# Reading a minibinder interface, mutation by mutation

The target is a ribose-phosphate pyrophosphokinase-like domain-containing protein from Nitrobacteraceae, possibly just one domain of it: MSTIALQTLPCGADAAKRLAARLGLACGEIAVHRFPDGELRVAVAPATDTAILYAPLDQPNDKLITLLFAAEALRRNGAKRLVLVAPYLCYMRQDAAFHAGEAISQRAMGNLLATTVDRVVTVNAHLHRTPDIRTVFPGIEA

The starting design is a 77-residue minibinder: ARRYLRIAAFVLLIEVEELLKKTSSKDRKENLERLEKIIEKIIELLDDDDDDIEKIIEMVDKARKAVEDVKDEMRRA

Computed backbone of the complex, before any changes:
């Protein structure tokens, strides 16, 4: 019997609890502490076989590190499948190098997410050409 | 696959609910309420275990684009 629950970043807790209620799932909150030197400490709620990570990725940079650390903790504690639910994804408008030397941040971010989670669910319309995200859903490009 | 479409549909529904709280435009509210009903229909189709998944994918994609259009309109102000 496979267990499933949501785990949300603190910034998304209200929306995540409503999503979990509609899905009939429990929702835990990821604890994040920022030290004065800028480092983050991340602690997850108890792992389930599938963990749905809820994270709106506006102001994304600390949140991405939080997801990276949360994924490590969840997998080490038994999670077998990680699904990111991101109502907004970051860096989606940076889909080409418009000037010499610019990173194609959408591509770099897509690769990061593909190595961090198993699936991404998003509703952001600018997802065309996101490589290596394993999900083909309306509103997401794998 | 139906599981992830269902999650996407609920995410869209929650976003429509949030947009309805933020807008005072009568025309926009009517558009959002119509989108809300469409998304609820999509969820019904997914729960009914109907095998026409490709049509449901198209419906969700259209709803996603419509929600994003409303969000863009509200941001341009």
């Amino acid at each position: 019997m496979s267990t499933i629950a949501l785990q949300t970043l603190p910034c998304g807790a209200d929306a995540a609890k409503r999503l979990a209620a509609r899905l009939g799932l429990a929702c835990g909150e990821i604890a994040v502490h920022r030290f004065p030197d800028g480092e983050l400490r991340v602690a997850v709620a108890p792992a389930t076989d599938t963990a749905i990570l809820y994270a709106p990725l506006d102001q994304p940079n600390d949140k991405l590190i939080t997801l990276l650390f949360a994924a490590e903790a969840l997998r080490r504690n038994g999670a077998k499948r990680l699904v990111l639910v991101a109502p907004y994804l970051c860096y989606m408008r940076q889909d080409a190098a418009f000037h010499a030397g610019e990173a194609i941040s959408q591509r770099a971010m897509g690769n990061l997410l593909a190595t961090t989670v198993d699936r991404v669910v998003t509703v952001n319309a600018h997802l065309h050409r996101t490589p290596d995200i394993r999900t083909v859903f309306p509103g997401i490009e794998a | 696959a139906r599981r992830y479409l269902r999650i996407a549909a609920f995410v869209l529904l929650i976003e429509v609910e949030e947009l309805l709280k933020k807008t005072s435009s009568k025309d926009r509210k009517e558009n959002l309420e119509r989108l809300e009903k469409i998304i609820e229909k999509i969820i019904e189709l997914l729960d009914d275990d109907d095998d026409d998944i490709e049509k449901i994918i198209e419906m969700v994609d259209k709803a996603r684009k419509a929600v994003e259009d409303v969000k863009d309109e509200m941001r341009r102000a």

The site combines a helical region, where target Arg18 and Arg22 lie beside Leu19 and Leu23, with strands carrying Ile4, Ile52, Val83, Val85 and Arg119, and loops carrying Pro87 and Val123. The binder meets this surface with helices 1 and 3.

The structures here are predictions, and every verdict on binding is computed from their interfaces rather than measured. Each round mutates the working design, the best so far, and only a variant that ranks better replaces it.

## Round 1: p.Leu13Arg

Binder Leu13, on helix 1, rests against target Arg22. What happens when p.Leu13Arg puts a positive charge there?

The variant ranks worse and is dropped. It cannot be placed on the target with confidence, so there are no new contacts to read, but repulsion between the arginines is a likely cause.

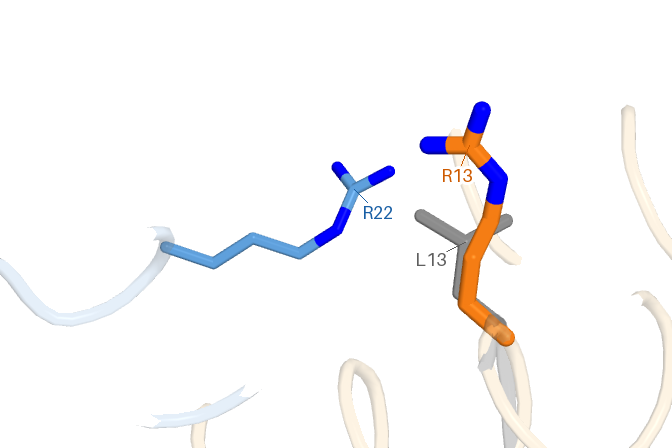
Binder p.Leu13Arg beside target Arg22, with the old side chain gray, the new one orange and the target residue blue. In every panel, a dashed line is a polar contact in that particular model; some don't hold up in repeat predictions, and the text doesn't count them.

## Round 2: p.Glu17Arg and p.Ile57Leu

Binder Glu17, on helix 1, forms salt bridges with target Arg18 and Arg22, while Ile57, on helix 3, touches target Pro138. How does the design fare with p.Glu17Arg and p.Ile57Leu?

The modelled interface deteriorates, leaving no reliable pose, and neither mutation stays. Reversing a charge that faces arginines seems the likelier culprit, although the paired test cannot establish that.

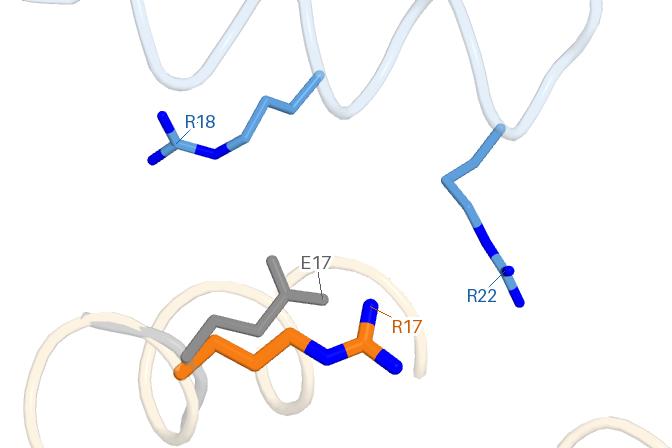
Binder p.Glu17Arg with target Arg18 and Arg22.

## Round 3: p.Glu15Lys

Binder Glu15, on helix 1, only grazes target Pro87 and Val123. What does the charge reversal p.Glu15Lys do here?

The ranking hardly moves, so the working design stands. Lys15 hydrogen-bonds to the backbone of target Pro87 and leans on Val123, but binder Glu18 loses its salt bridge to target Arg18. Gain and loss may cancel.

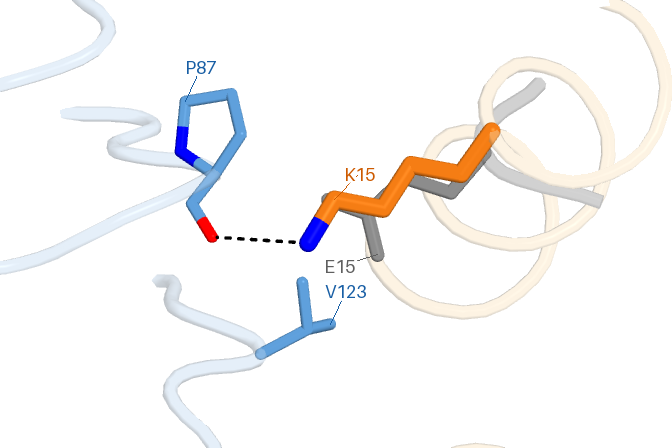
Binder p.Glu15Lys near target Pro87 and Val123.

## Round 4: p.Arg75Gln

Binder Arg75, near the end of helix 3, has no consistent partner on the target. Does removing its charge with p.Arg75Gln matter?

The variant ranks about the same and is not kept. Glutamine finds no lasting contact either, which probably explains the indifference.

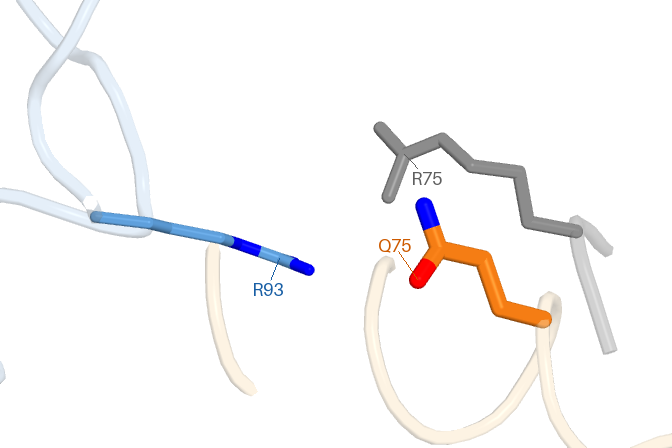
Binder p.Arg75Gln shown with target Arg93.

## Round 5: p.Glu18Gln

On helix 1, binder Glu18 forms a salt bridge with target Arg18. What follows from p.Glu18Gln, which keeps the size but removes the charge?

The modelled interface holds level, and Glu18 stays. Gln18 merely brushes target Ala15, and binder Tyr4 loses its hydrogen bond to target Arg81. The contacts do not explain why these losses cost so little.

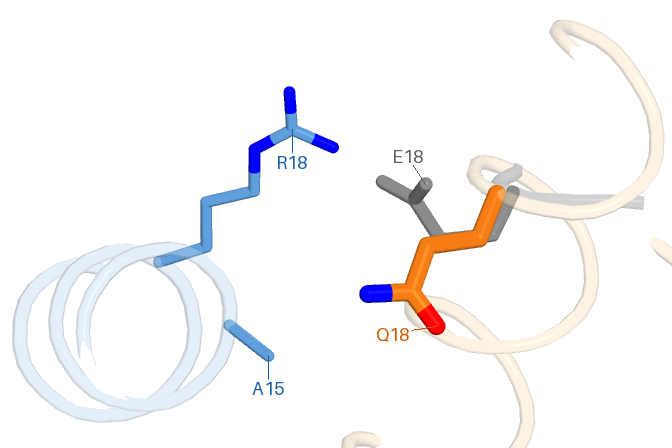
Binder p.Glu18Gln with target Ala15 and Arg18.

## Round 6: p.Ala1Glu and p.Leu5Asn

Ala1, at the binder's tip, makes no steady contact, while Leu5, on helix 1, lies against target Pro138. Where do p.Ala1Glu and p.Leu5Asn leave the design?

It ranks much as before, and both mutations are set aside. Glu1 gains a salt bridge with target Arg119, whereas Asn5 lets go of the target. The new charge pair may offset the lost nonpolar contact, or both may matter little.

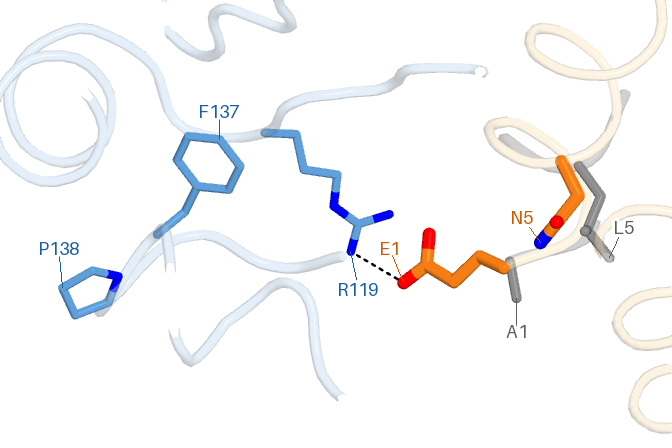
Binder p.Ala1Glu and p.Leu5Asn with target Arg119, Phe137 and Pro138.

## Round 7: p.Leu12Arg

Binder Leu12, on helix 1, sits against target Val123. How does the longer, charged side chain of p.Leu12Arg suit that spot?

This variant ranks worse, with no trustworthy placement, so Leu12 remains. Valine offers nothing to compensate a charge drawn out of water, which suggests that this position prefers a nonpolar side chain.

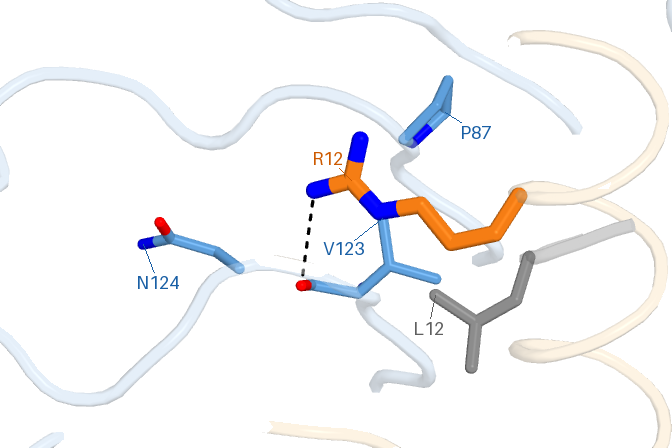
Binder p.Leu12Arg near target Pro87, Val123 and Asn124.

## Round 8: p.Phe10Leu

The ring of binder Phe10, on helix 1, lies against target Arg22 and Leu23. What comes of exchanging it for a smaller hydrophobic group through p.Phe10Leu?

There is no clear change in rank, and Phe10 is retained. Leu10 keeps both partners and adds target Leu19, while binder Val11 loses that same leucine and binder Leu13 loses target Arg22. The packing appears simply to be redistributed.

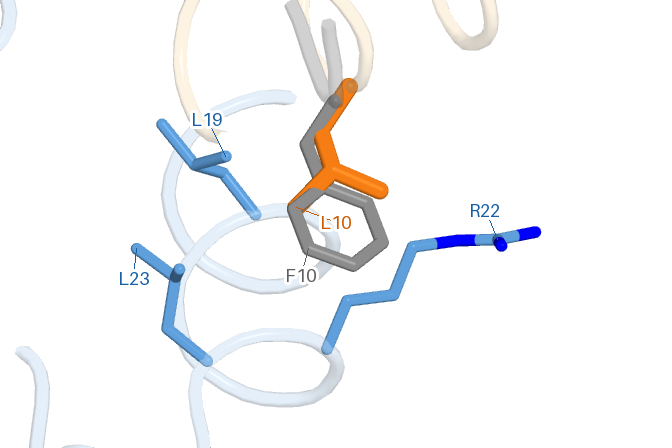
Binder p.Phe10Leu with target Leu19, Arg22 and Leu23.

## Round 9: p.Glu18Asp

Binder Glu18 still pairs with target Arg18. What if p.Glu18Asp keeps the charge and shortens the side chain by one carbon?

The modelled interface improves, and Asp18 enters the working design. It preserves the salt bridge, although it also approaches the like-charged target Asp14. A shorter side chain may give up less freedom on pairing, but the contacts alone do not account for the gain, especially as neutral glutamine matches glutamate here.

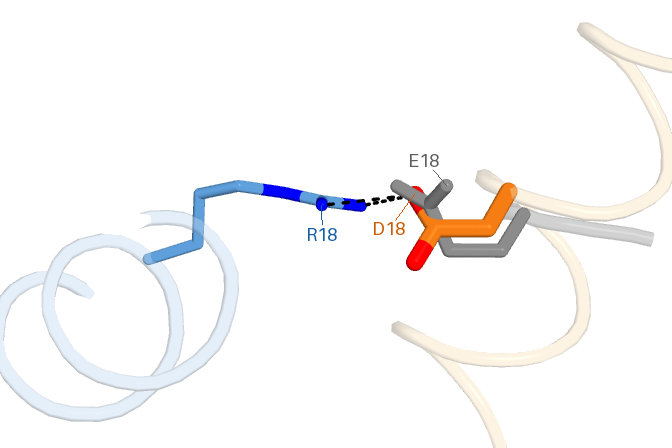
Binder p.Glu18Asp beside target Arg18.

## Round 10: p.Phe10Tyr and p.Asp18Trp

Binder Phe10 touches target Arg22 and Leu23, and binder Asp18 pairs with target Arg18. How do an added hydroxyl, p.Phe10Tyr, and a large ring, p.Asp18Trp, fare together?

They rank far worse and are discarded, with no dependable pose to inspect. Tryptophan may be too bulky, or the hydroxyl may sit poorly beside nonpolar groups. Loss of charge alone seems insufficient, given that glutamine is tolerated at binder position 18.

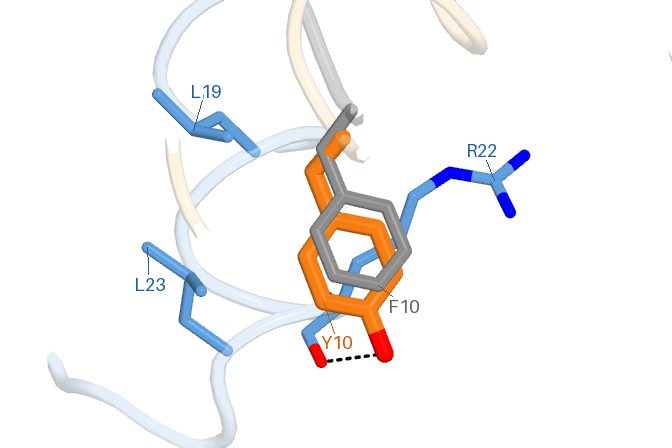
Binder p.Phe10Tyr with target Leu19, Arg22 and Leu23.

## Round 11: p.Tyr4Glu and p.Glu17Gln

Binder Tyr4, early in helix 1, rests on target Arg119 and Val121, and binder Glu17 bridges target Arg18 and Arg22. What results when p.Tyr4Glu adds one acid and p.Glu17Gln removes another?

The modelled interface deteriorates sharply, and neither mutation is kept. The binder's placement becomes uncertain. Either the lost ring or the lost salt bridges could be responsible, though this and round 2 together hint that Glu17 matters.

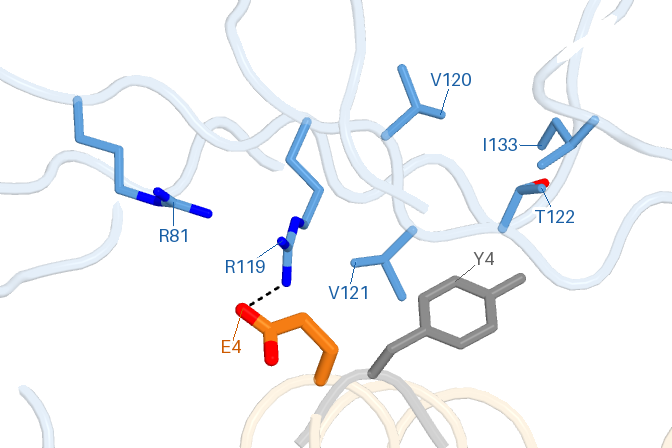
Binder p.Tyr4Glu among target residues including Arg81, Arg119 and Val121.

## Round 12: p.Phe10Leu and p.Leu12Ile

Binder Phe10 meets target Arg22 and Leu23, and binder Leu12 meets target Val123. Do p.Phe10Leu and p.Leu12Ile, both hydrophobic exchanges, move the ranking?

It stays essentially level, so the working design is unchanged. Leu10 again adds target Leu19, Ile12 keeps target Val123, and binder Leu13 slips off target Arg22. Both mutated positions seem to accept another nonpolar shape.

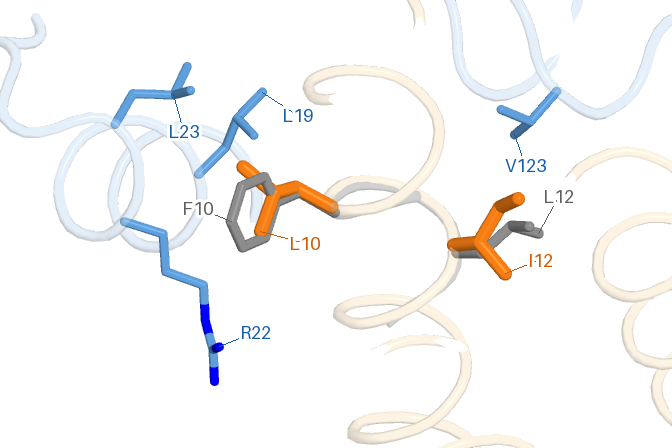
Binder p.Phe10Leu and p.Leu12Ile with target Leu19, Arg22, Leu23 and Val123.

## Round 13: p.Leu13Gln

In the working design, binder Leu13 leans on target Arg22. What does a neutral, polar side chain, p.Leu13Gln, do there?

The design ranks better, and Gln13 is carried forward. It hydrogen-bonds to target Arg22, while binder Phe10 gains target Leu19 and binder Ile14 gains target Arg22. Binder Arg75 also nears the like-charged target Arg93. Glutamine's oxygen can accept a hydrogen bond from arginine, which plausibly sets it apart from both leucine and the arginine of round 1.

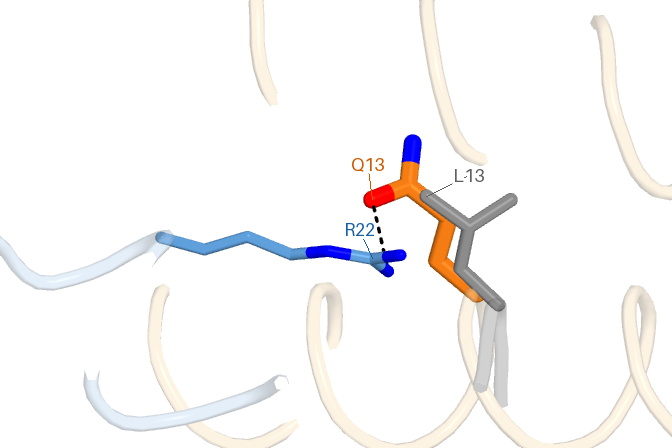
Binder p.Leu13Gln beside target Arg22.

## Round 14: p.Ile7Leu and p.Glu68Ala

Binder Ile7, on helix 1, contacts target Leu23 and Val85, while Glu68, on helix 3, skims target Asn124 and His126. What is the effect of p.Ile7Leu with p.Glu68Ala?

Together they improve the modelled interface, and both are adopted. The pose shifts: Leu7 meets target Leu19 and Val85, and Ala68 meets target Val123. Binder Val11, Glu15 and Val67 gain target Val85, Pro87 and Val123, respectively, while binder Tyr4, Phe10 and Val11 lose target Val121, Leu19 and Pro87. The small alanine may let helix 3 settle closer, or leucine may fit better, but neither is tested alone.

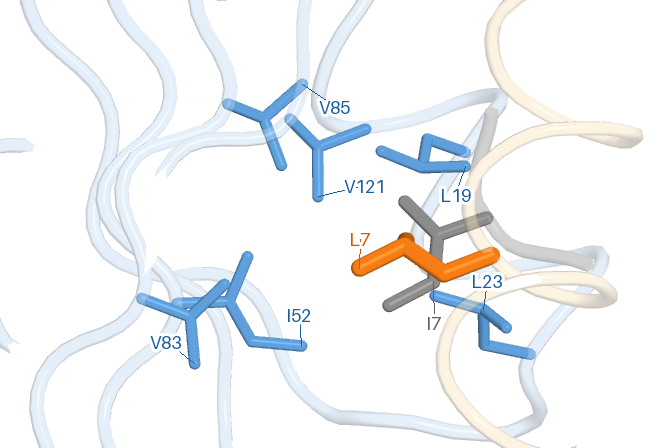
Binder p.Ile7Leu among target residues including Leu19, Leu23 and Val85.

## Round 15: p.Tyr4Met and p.Glu15Met

Binder Tyr4 now lies against target Val83 and Arg119, and binder Glu15 against target Pro87. How does the design respond to two flexible, nonpolar replacements, p.Tyr4Met and p.Glu15Met?

It ranks worse, and the pair is dropped. The binder adopts a different pose, with Met4 on target Ala15 and Leu19 and Met15 on target Leu25. The altered hydrophobic pattern of helix 1 may encourage this other arrangement.

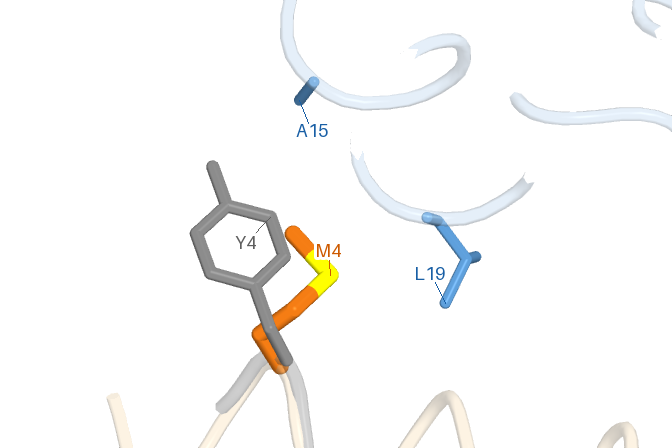
Binder p.Tyr4Met with target Ala15 and Leu19, the old binder overlaid on the new pose.

## Round 16: p.Arg3Phe and p.Tyr4Met

Binder Arg3, on helix 1, sits near the like-charged target Arg81, and binder Tyr4 touches target Val83 and Arg119. What happens when p.Arg3Phe accompanies p.Tyr4Met?

This pair ranks better and joins the working design. Phe3 reaches target Ile4 and Ile52, and Met4 keeps the tyrosine's partners. On helix 3, Lys71 gains target Val123 and binder Arg75 hydrogen-bonds to target Tyr88. Trading repulsion for hydrophobic packing is a plausible explanation, though the credit belongs to the pair.

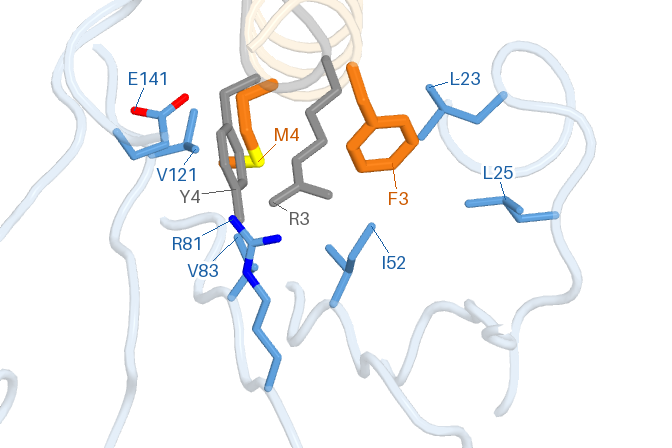
Binder p.Arg3Phe and p.Tyr4Met among target residues including Ile52, Arg81 and Val83.

## Round 17: p.Arg6His

Binder Arg6, on helix 1, makes only glancing contact with target Arg22 and Leu23. Does p.Arg6His, shorter and mostly neutral, make a difference?

The modelled interface comes out about even, so Arg6 stays. His6 has no regular partner, and binder Arg75 loses its hydrogen bond to target Tyr88. Both features are probably peripheral.

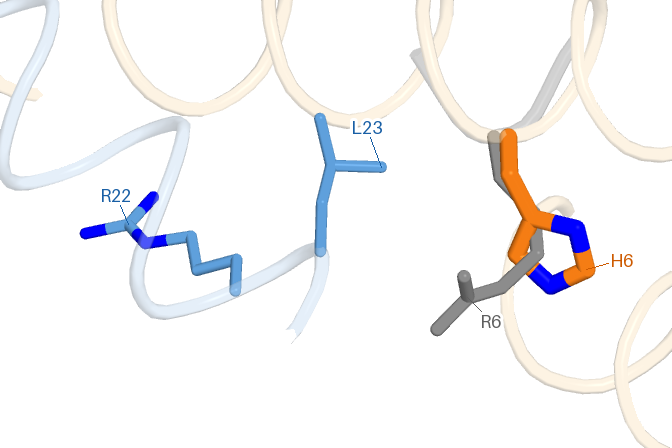
Binder p.Arg6His with target Arg22 and Leu23.

## Round 18: p.Glu15Met and p.Asp72Gln

Binder Glu15 rests on target Pro87, while Asp72, on helix 3, has no stable target contact. What comes of replacing both acids through p.Glu15Met and p.Asp72Gln?

The variant ranks far worse and is rejected. The pose changes, with Met15 again on target Leu25 and Gln72 still unengaged. Both variants carrying Met15 rearrange, whereas lysine there is tolerated, suggesting that a nonpolar residue at this position invites a competing pose. Met15 is never tested alone, however.

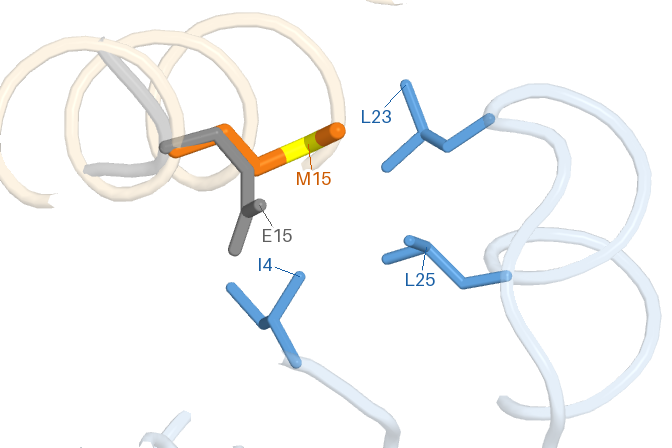
Binder p.Glu15Met with target Ile4, Leu23 and Leu25, the old binder overlaid on the new pose.

## The resulting design and its lessons

The best design overall is the one from round 16: ARFMLRLAAFVLQIEVEDLLKKTSSKDRKENLERLEKIIEKIIELLDDDDDDIEKIIEMVDKARKAVADVKDEMRRA

It carries p.Arg3Phe, p.Tyr4Met, p.Ile7Leu, p.Leu13Gln, p.Glu18Asp and p.Glu68Ala. It ranks far better than the start, and its interface is predicted with confidence.

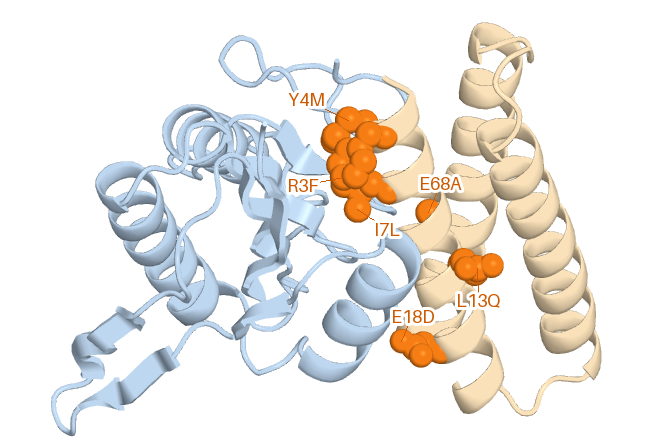
The whole final complex, with the target pale blue, the binder pale orange and side chains that differ from the start as orange spheres.

The predictions favor a hydrophobic face along helix 1. Binder Phe3, Met4, Leu7 and Val11 cover the target's strands at Ile4, Ile52, Val83 and Val85, while binder Phe10 and Ile14 lie along the target helix around Leu19 and Leu23. Leucine also serves at binder position 10. Target Val123 is met by leucine or isoleucine at binder position 12 and by Arg64, Val67, a small Ala68 and Lys71 from helix 3.

Opposite target Arg18 and Arg22, the predictions favor acids and hydrogen-bond acceptors: binder Gln13, Glu17 and the short Asp18. They disfavor arginine at binder positions 12 and 13. On the less certain evidence of paired mutations, they also favor keeping the acid at binder position 17, avoiding tyrosine at 10 together with tryptophan at 18, and leaving a charged residue rather than methionine at 15.